# Side-chain substitutions in a minibinder directed at a clostridial nucleotidyltransferase domain protein

The target was a nucleotidyltransferase domain protein from Clostridia, or possibly one domain of it. Its binding site comprised a helical surface and adjoining loops, which the 71-residue minibinder approached with two helices. Every structure and outcome described here was predicted by computation, and none was measured.

Target sequence: MERINRVKGWLDFANKDISCAKHLLGMRPVPLEIVCYHSEQAAEEALKGYLLYQNVEPSQTQDLERLCSMCLKFDKAFEGLMGPWERLARYGEPIYPFEMQISNNDMKTAIADADRVMAFVLQRLQLAEEITHKDDEQKEQQENAAGQQLT

Starting binder sequence: NDKEELIAFAKYSAQFVRKLLNKAKNGPKEYFDKILEYAKQFKDYAKEQLGEEDFEEVKKEYDEVIEAIQN

Modelled complex:
């Protein structure tokens, strides 16, 4: 229960980071570097949520490459995210954004890559959430039956 | 919820500037002017998106970062 709430917390952070990246598209000039940074952060946070669900405590020092490596040990299907991971990885350090040369296409790709990572993580977590939900329903039914017997 | 998303955007943008400031403490001092420029641009944009009333909820976060950069 507490671990699942923490997993949802990481996914909430990821959703807020990608939402921030998308809102920044309205700025003039568009801060391309910052959009890419938040896209990469969203991918990291989604993967941290996945690892925590697998009972692996994420670390503040883990970069995107290490997080991806760890996810692959649990599920080989994460190989499908290698393209997105490789492209996003350069945005992961808090580098001064004005030191990077980033095109509009790079930025659009970063957003798409982050959305793909987020969608994949949510898909893999959905099955495990269904199992937990079934367990909670069975426990609730047993508690209700026990309560009726006492009256 | 557009309001909740906009407030989160404003807080995340302010947090990004805080991370740049923390890095700049050990980096080139001339970068502070560029970081200050970003902080002001993010503040103005957040105010435009939220409006004055909702922006008051996050205004302190930007003002604290801008003040820290200037000192």
């Amino acid at each position: 229960m507490e671990r699942i709430n923490r997993v949802k917390g990481w996914l909430d952070f990821a959703n807020k980071d990608i939402s921030c990246a998308k809102h920044l598209l309205g700025m003039r000039p568009v801060p391309l570097e910052i959009v890419c940074y938040h896209s990469e952060q969203a991918a990291e946070e989604a993967l941290k949520g996945y690892l925590l669900y697998q009972n692996v405590e994420p670390s503040q020092t883990q970069d995107l490459e290490r997080l991806c490596s760890m996810c692959l040990k649990f599920d080989k299907a994460f190989e499908g995210l290698m393209g997105p991971w490789e492209r996003l990885a350069r945005y992961g350090e808090p580098i001064y954004p004005f030191e990077m040369q980033i095109s509009n296409n790079d930025m659009k790709t970063a957003i798409a890559d982050a959305d793909r990572v987020m969608a994949f993580v949510l898909q893999r977590l959905q099955l495990a959430e269904e199992i937990t939900h079934k367990d909670d329903e069975q426990k609730e039914q047993q508690e209700n039956a026990a309560g009726q017997q006492l009256t | 919820n557009d309001k909740e998303e906009l407030i989160a955007f404003a807080k995340y943008s302010a947090q990004f500037v805080r991370k740049l400031l923390n890095k700049a403490k050990n980096g080139p001092k001339e970068y502070f002017d560029k970081i200050l420029e970003y902080a002001k641009q993010f503040k103005d944009y957040a105010k435009e998106q939220l409006g004055e009333e909702d922006f008051e909820e996050v205004k302190k976060e930007y003002d604290e970062v801008i003040e820290a950069i200037q000192n």

The helical part of the site ran from target F13 to G26 and from E33 to E45, while the loops contributed M27, P29, P31 and the stretch from P94 to F98. Each candidate carried one or two swaps, chosen by a script, and was compared with the incumbent, the best design up to that point. Below, target residues are labelled as such; all others belong to the binder.

## 1. F9Y+Y31Q

In the starting design, F9 on the first helix packed against target C20, H23 and L24. Y31 on the second lay against target Y96, F98 and E99, hydrogen bonding to the last. The paired swaps were predicted to weaken binding and were discarded. No reliable binding pose emerged, so neither the added hydroxyl nor the lost ring could be held responsible.

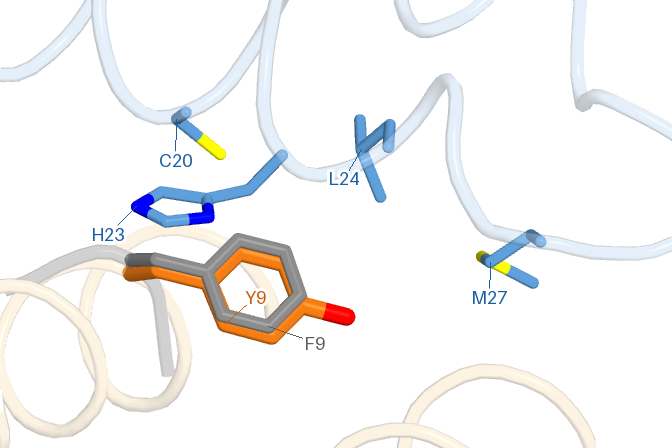
The F9Y swap beside target C20, H23, L24 and M27, with the old side chain in gray, the new one in orange and target residues in blue. The close-ups each come from a single predicted structure, whose polar contacts are dashed; a bond that most other predictions lack is treated as absent in the text.

## 2. K23R

K23, on the first helix, rested on target I95 and Y96 and hydrogen bonded to the backbone of target P94; its own backbone bonded to target Y96. Arginine was predicted to be neutral, and lysine stayed. R23 merely packed against target P94, which suggested that the original hydrogen bonds contributed little.

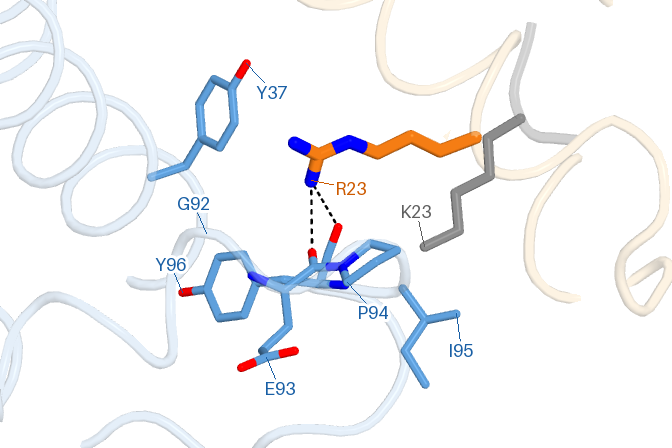
K23R with target Y37 and the loop from G92 to Y96.

## 3. E5T+A8W

Early in the first helix, E5 grazed target S19 and H23, and A8 packed on target K16. Predicted affinity was essentially unchanged, so neither swap was kept. T5 met target S19 and C20, and the large W8 ring covered target F13 and K16. Losses elsewhere, including the contact of Y12 with target K16, may have offset these gains.

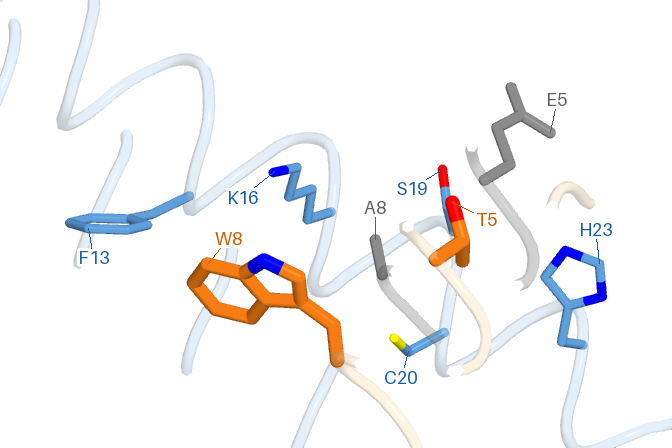
E5T+A8W with target F13, K16, S19, C20 and H23.

## 4. P28D

P28 sat in the loop between the two helices, in marginal contact with target Y96. The swap was predicted neither to stabilize nor to destabilize the complex and was not adopted. Aspartate remained equally peripheral. K23 lost its hydrogen bond to the backbone of target P94, again without apparent cost.

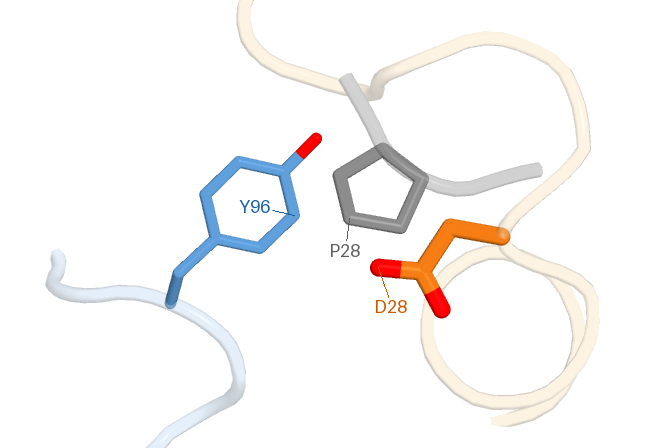
P28D beside target Y96.

## 5. K23V

Here a short, branched hydrocarbon replaced the lysine that contacted target P94, I95 and Y96. The predicted effect was neutral, leaving the incumbent in place. V23 packed against all three residues and preserved the backbone hydrogen bond to target Y96. Evidently the position did not need a positive charge.

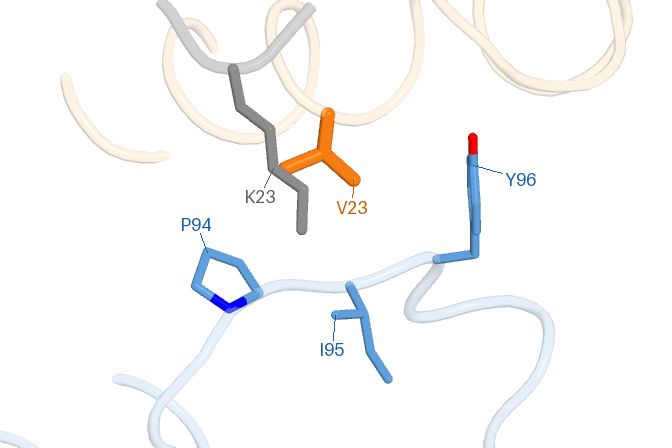
K23V with target P94, I95 and Y96.

## 6. I35Y

I35, on the second helix, only just reached target F98. Tyrosine was predicted to strengthen binding, and this candidate became the incumbent. Y35 packed on target I95 and F98 and hydrogen bonded to the backbone of target P94 and I95. Its longer reach and polar tip probably suited a loop that offered both nonpolar side chains and free backbone groups.

Elsewhere, Y12 gained a hydrogen bond to target D17, F16 reached target H38, and K34 formed a salt bridge with target E33. A few contacts lapsed, including that of L20 with target P97.

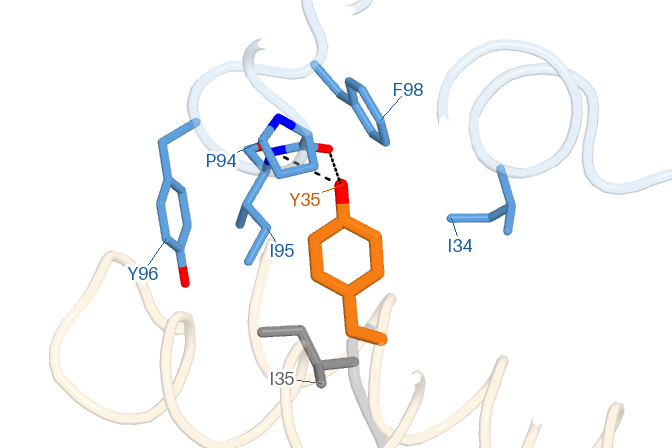
I35Y with target I34, P94, I95, Y96 and F98.

## 7. K34V

In the new incumbent, K34 on the second helix was paired with the carboxylate of target E33. Predicted affinity fell with valine, and the swap was rejected. V34 packed on target P97 but could not form a salt bridge, while K23 and Y35 both lost contact with target I95. The added nonpolar contact apparently did not compensate.

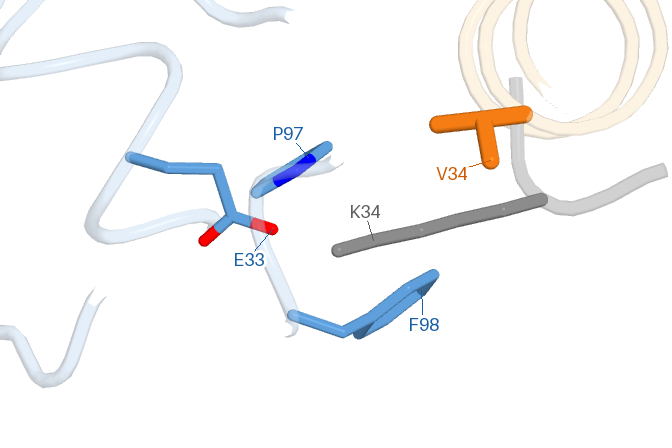
K34V with target E33, P97 and F98.

## 8. Y12N

Y12, on the first helix, lay across target K16, D17 and C20 and hydrogen bonded to the aspartate. Asparagine was predicted to be strongly deleterious, so tyrosine was retained. N12 did no more than brush target K16. Although it can form hydrogen bonds, asparagine was probably too short to reach target D17 or replace the ring's packing surface.

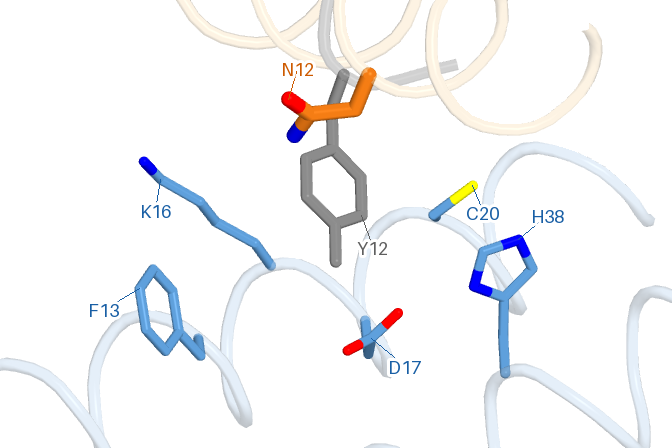
Y12N with target F13, K16, D17, C20 and H38.

## 9. F9R

This swap introduced a charge where F9 packed on target C20, H23 and L24. It was predicted to destabilize the complex and was dropped. R9 still touched target C20 and H23 and hydrogen bonded to the histidine, which Y45 and Q49 now also contacted. However, target L24 was no longer within its contacts, and a charged group was plausibly ill suited to this largely nonpolar patch.

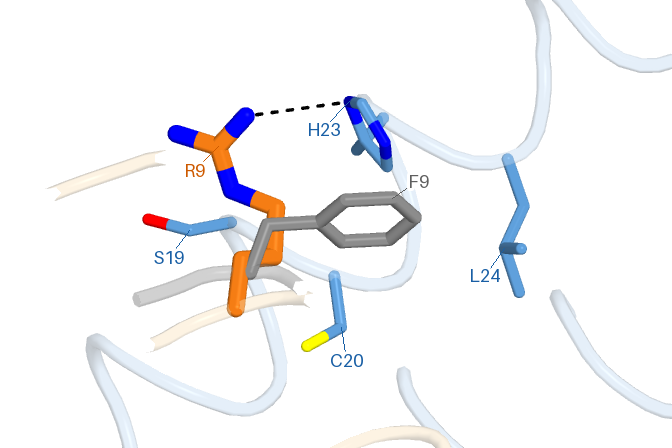
F9R with target S19, C20, H23 and L24.

## 10. L6I+K34P

L6, on the first helix, was barely in contact with target H23, whereas K34 held the salt bridge to target E33. Together the swaps were predicted to weaken binding greatly, and both were discarded. I6 remained marginal, P34 packed on target F98, and F42 lost target P31. Proline removes the charge and tends to disrupt helices, making it the likelier cause, although the pair did not isolate its effect.

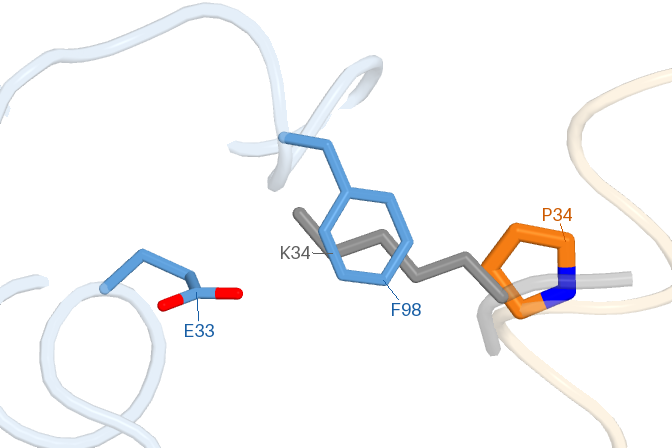
K34P with target E33 and F98.

## 11. K34E

Glutamate reversed the charge of the lysine that paired with target E33. Predicted affinity fell sharply, and the incumbent stood. E34 scarcely touched target P97, and Y35 lost its packing on target I95. Repulsion from target E33 would explain why an acid fared worse than the uncharged valine.

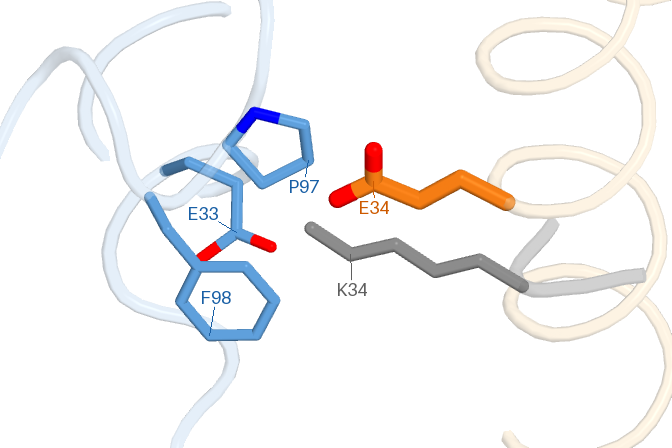
K34E with target E33, P97 and F98.

## 12. F9I+S13H

F9 packed on target C20, H23 and L24, while S13, one helical turn further on, hardly reached target C20. The combination was predicted to be beneficial and became the incumbent. I9 packed on target S19, C20 and H23. H13 took over the contact with target L24 and both packed against and hydrogen bonded to target H38.

Y12 also gained target F13 and Y38 gained target M27, although F42 lost target P31 and I34, and Y38 lost a hydrogen bond to target E33. The smaller residue at position 9 may have made room for the histidine, but neither swap was tested alone.

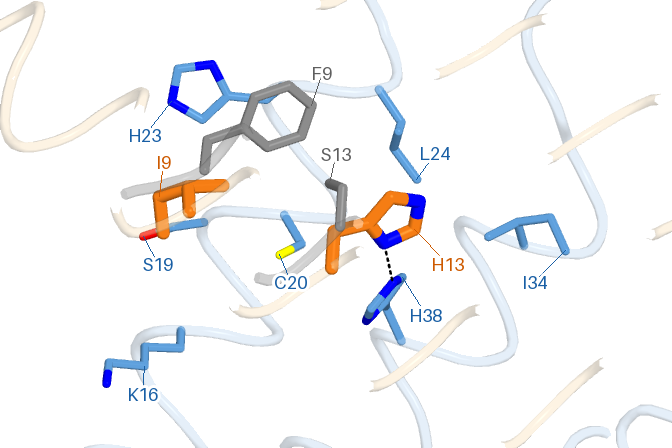
F9I+S13H with target K16, S19, C20, H23, L24, I34 and H38.

## 13. F42L

F42, on the second helix, packed against target L24 and M27. Leucine was predicted to weaken binding and was not carried forward. L42 barely reached either residue, and H13 lost both its packing and its hydrogen bond with target H38. The larger ring seemed to fill this hydrophobic space better and perhaps helped to position the histidine.

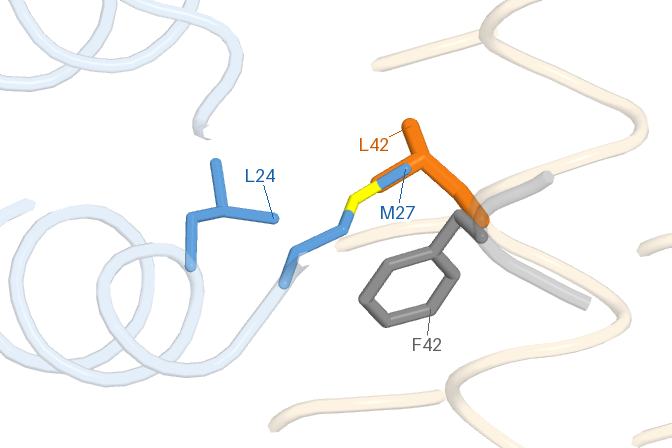
F42L with target L24 and M27.

## 14. Y38D

Y38, also on the second helix, covered target M27, P31 and I34. With aspartate the complex was predicted to be destabilized, so tyrosine remained. D38 kept contact with target P31 and I34 but fell short of target M27. Reduced coverage, and a charge set against nonpolar side chains, were likely contributors.

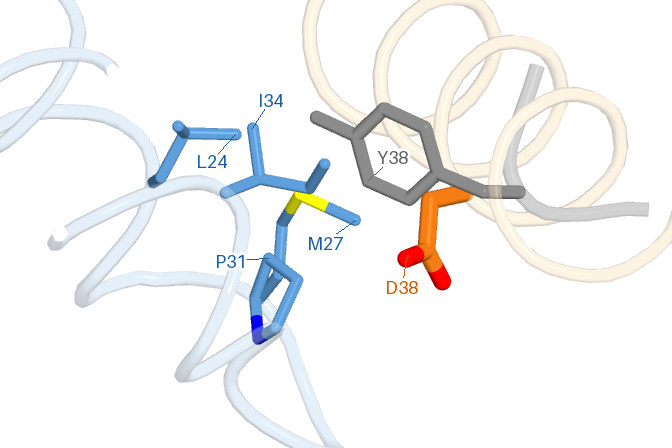
Y38D with target L24, M27, P31 and I34.

## 15. L20I

L20, on the first helix, packed on target P94 in the incumbent. Predicted affinity rose with isoleucine, and the swap was carried forward. I20 packed on target I95 instead, and I9 gained contact with target K16. Because the two isomers are equal in size, a better fit of shape was the probable reason, though these small contact changes did not establish it.

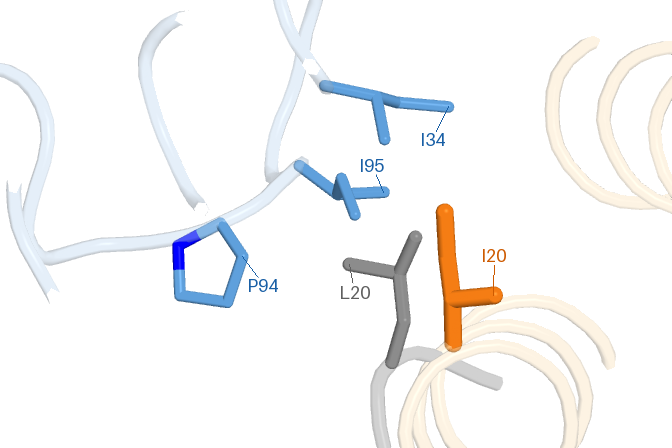
L20I with target I34, P94 and I95.

## 16. F16A

F16, on the first helix, contacted target I34, Y37, H38 and I95, bridging the helical surface and the loop. Alanine was predicted to be highly deleterious and was rejected. A16 only grazed target H38. I20 gained target Y37, but I9 and Y45 lost their interactions with target H23, and Y38 lost target M27. Removing the ring probably left a central cavity and loosened the surrounding interface.

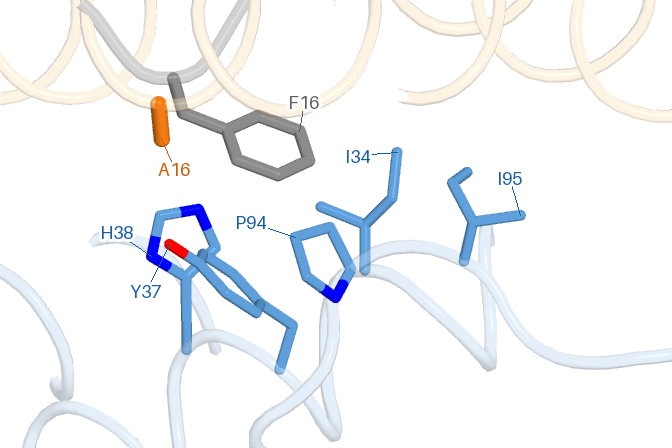
F16A with target I34, Y37, H38, P94 and I95.

## 17. Y38I

Isoleucine offered a smaller, nonpolar replacement for the tyrosine lying on target M27, P31 and I34. The swap was predicted to destabilize the complex severely, and the incumbent was kept. I38 packed on target I34 and F98 but missed target M27 and P31. H13 lost target C20, F16 lost target I34, and Y31 lost a hydrogen bond to the backbone of target F98.

Hydrophobicity alone was thus insufficient. Both replacements at this position lost target M27, suggesting that the ring's reach mattered, although the contacts did not fully explain why isoleucine fared worse than aspartate.

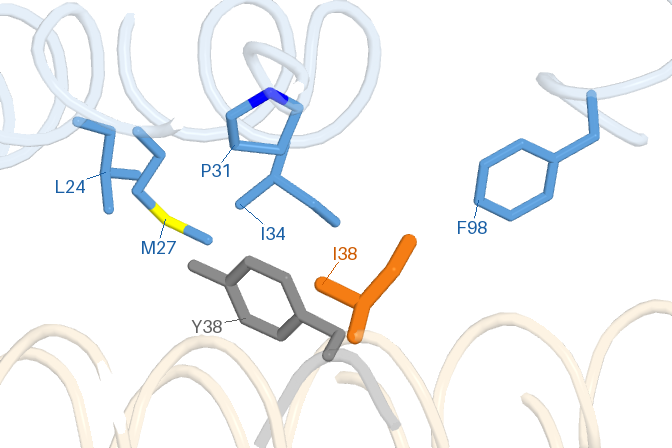
Y38I with target L24, M27, P31, I34 and F98.

## The resulting design

The best design was candidate 15, which carried F9I+S13H+L20I+I35Y. Its interface was modelled with confidence, and it was predicted to bind much more strongly than the starting design.

Final binder sequence: NDKEELIAIAKYHAQFVRKILNKAKNGPKEYFDKYLEYAKQFKDYAKEQLGEEDFEEVKKEYDEVIEAIQN

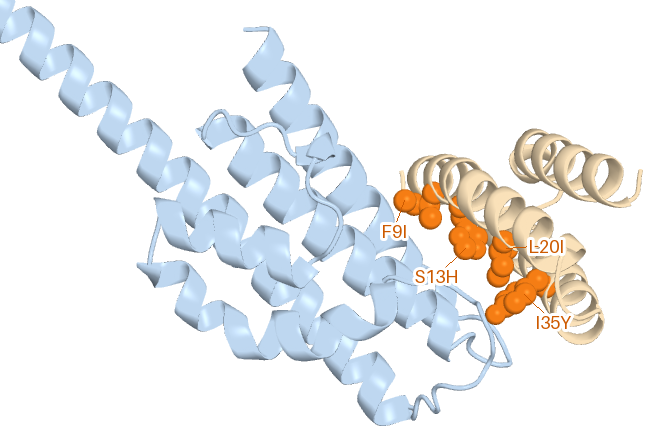
The final complex, with the target in pale blue, the binder in pale orange and the side chains that differ from the start as orange spheres.

## What the predictions favored

The predictions favored an interface built on aromatic side chains. Y12 spanned target F13, K16 and D17, and F16 filled the space among target I34, Y37, H38 and I95. Y38 and F42 shared the nonpolar surface formed by target L24, M27, P31 and I34. Every smaller replacement tried at these four positions lowered predicted affinity.

Around this core, the models preferred isoleucine at 9 together with a histidine at 13 that could hydrogen bond to target H38. Against target I95 they favored isoleucine at 20 and tyrosine at 35, whose hydroxyl partner in the final model was target E33. Lysine was the best residue tried at 34, although it ended up packing on target F98, so its salt bridge may not have been the whole explanation. Y31, K19 and Y45 also supplied hydrogen bonds, but none was varied alone.

The swaps tried at 5, 8, 23 and 28 made little predicted difference. The changes to avoid, on this computed evidence, were shrinking the core aromatics, placing arginine at 9 or aspartate at 38, and replacing the lysine at 34, particularly with an acid.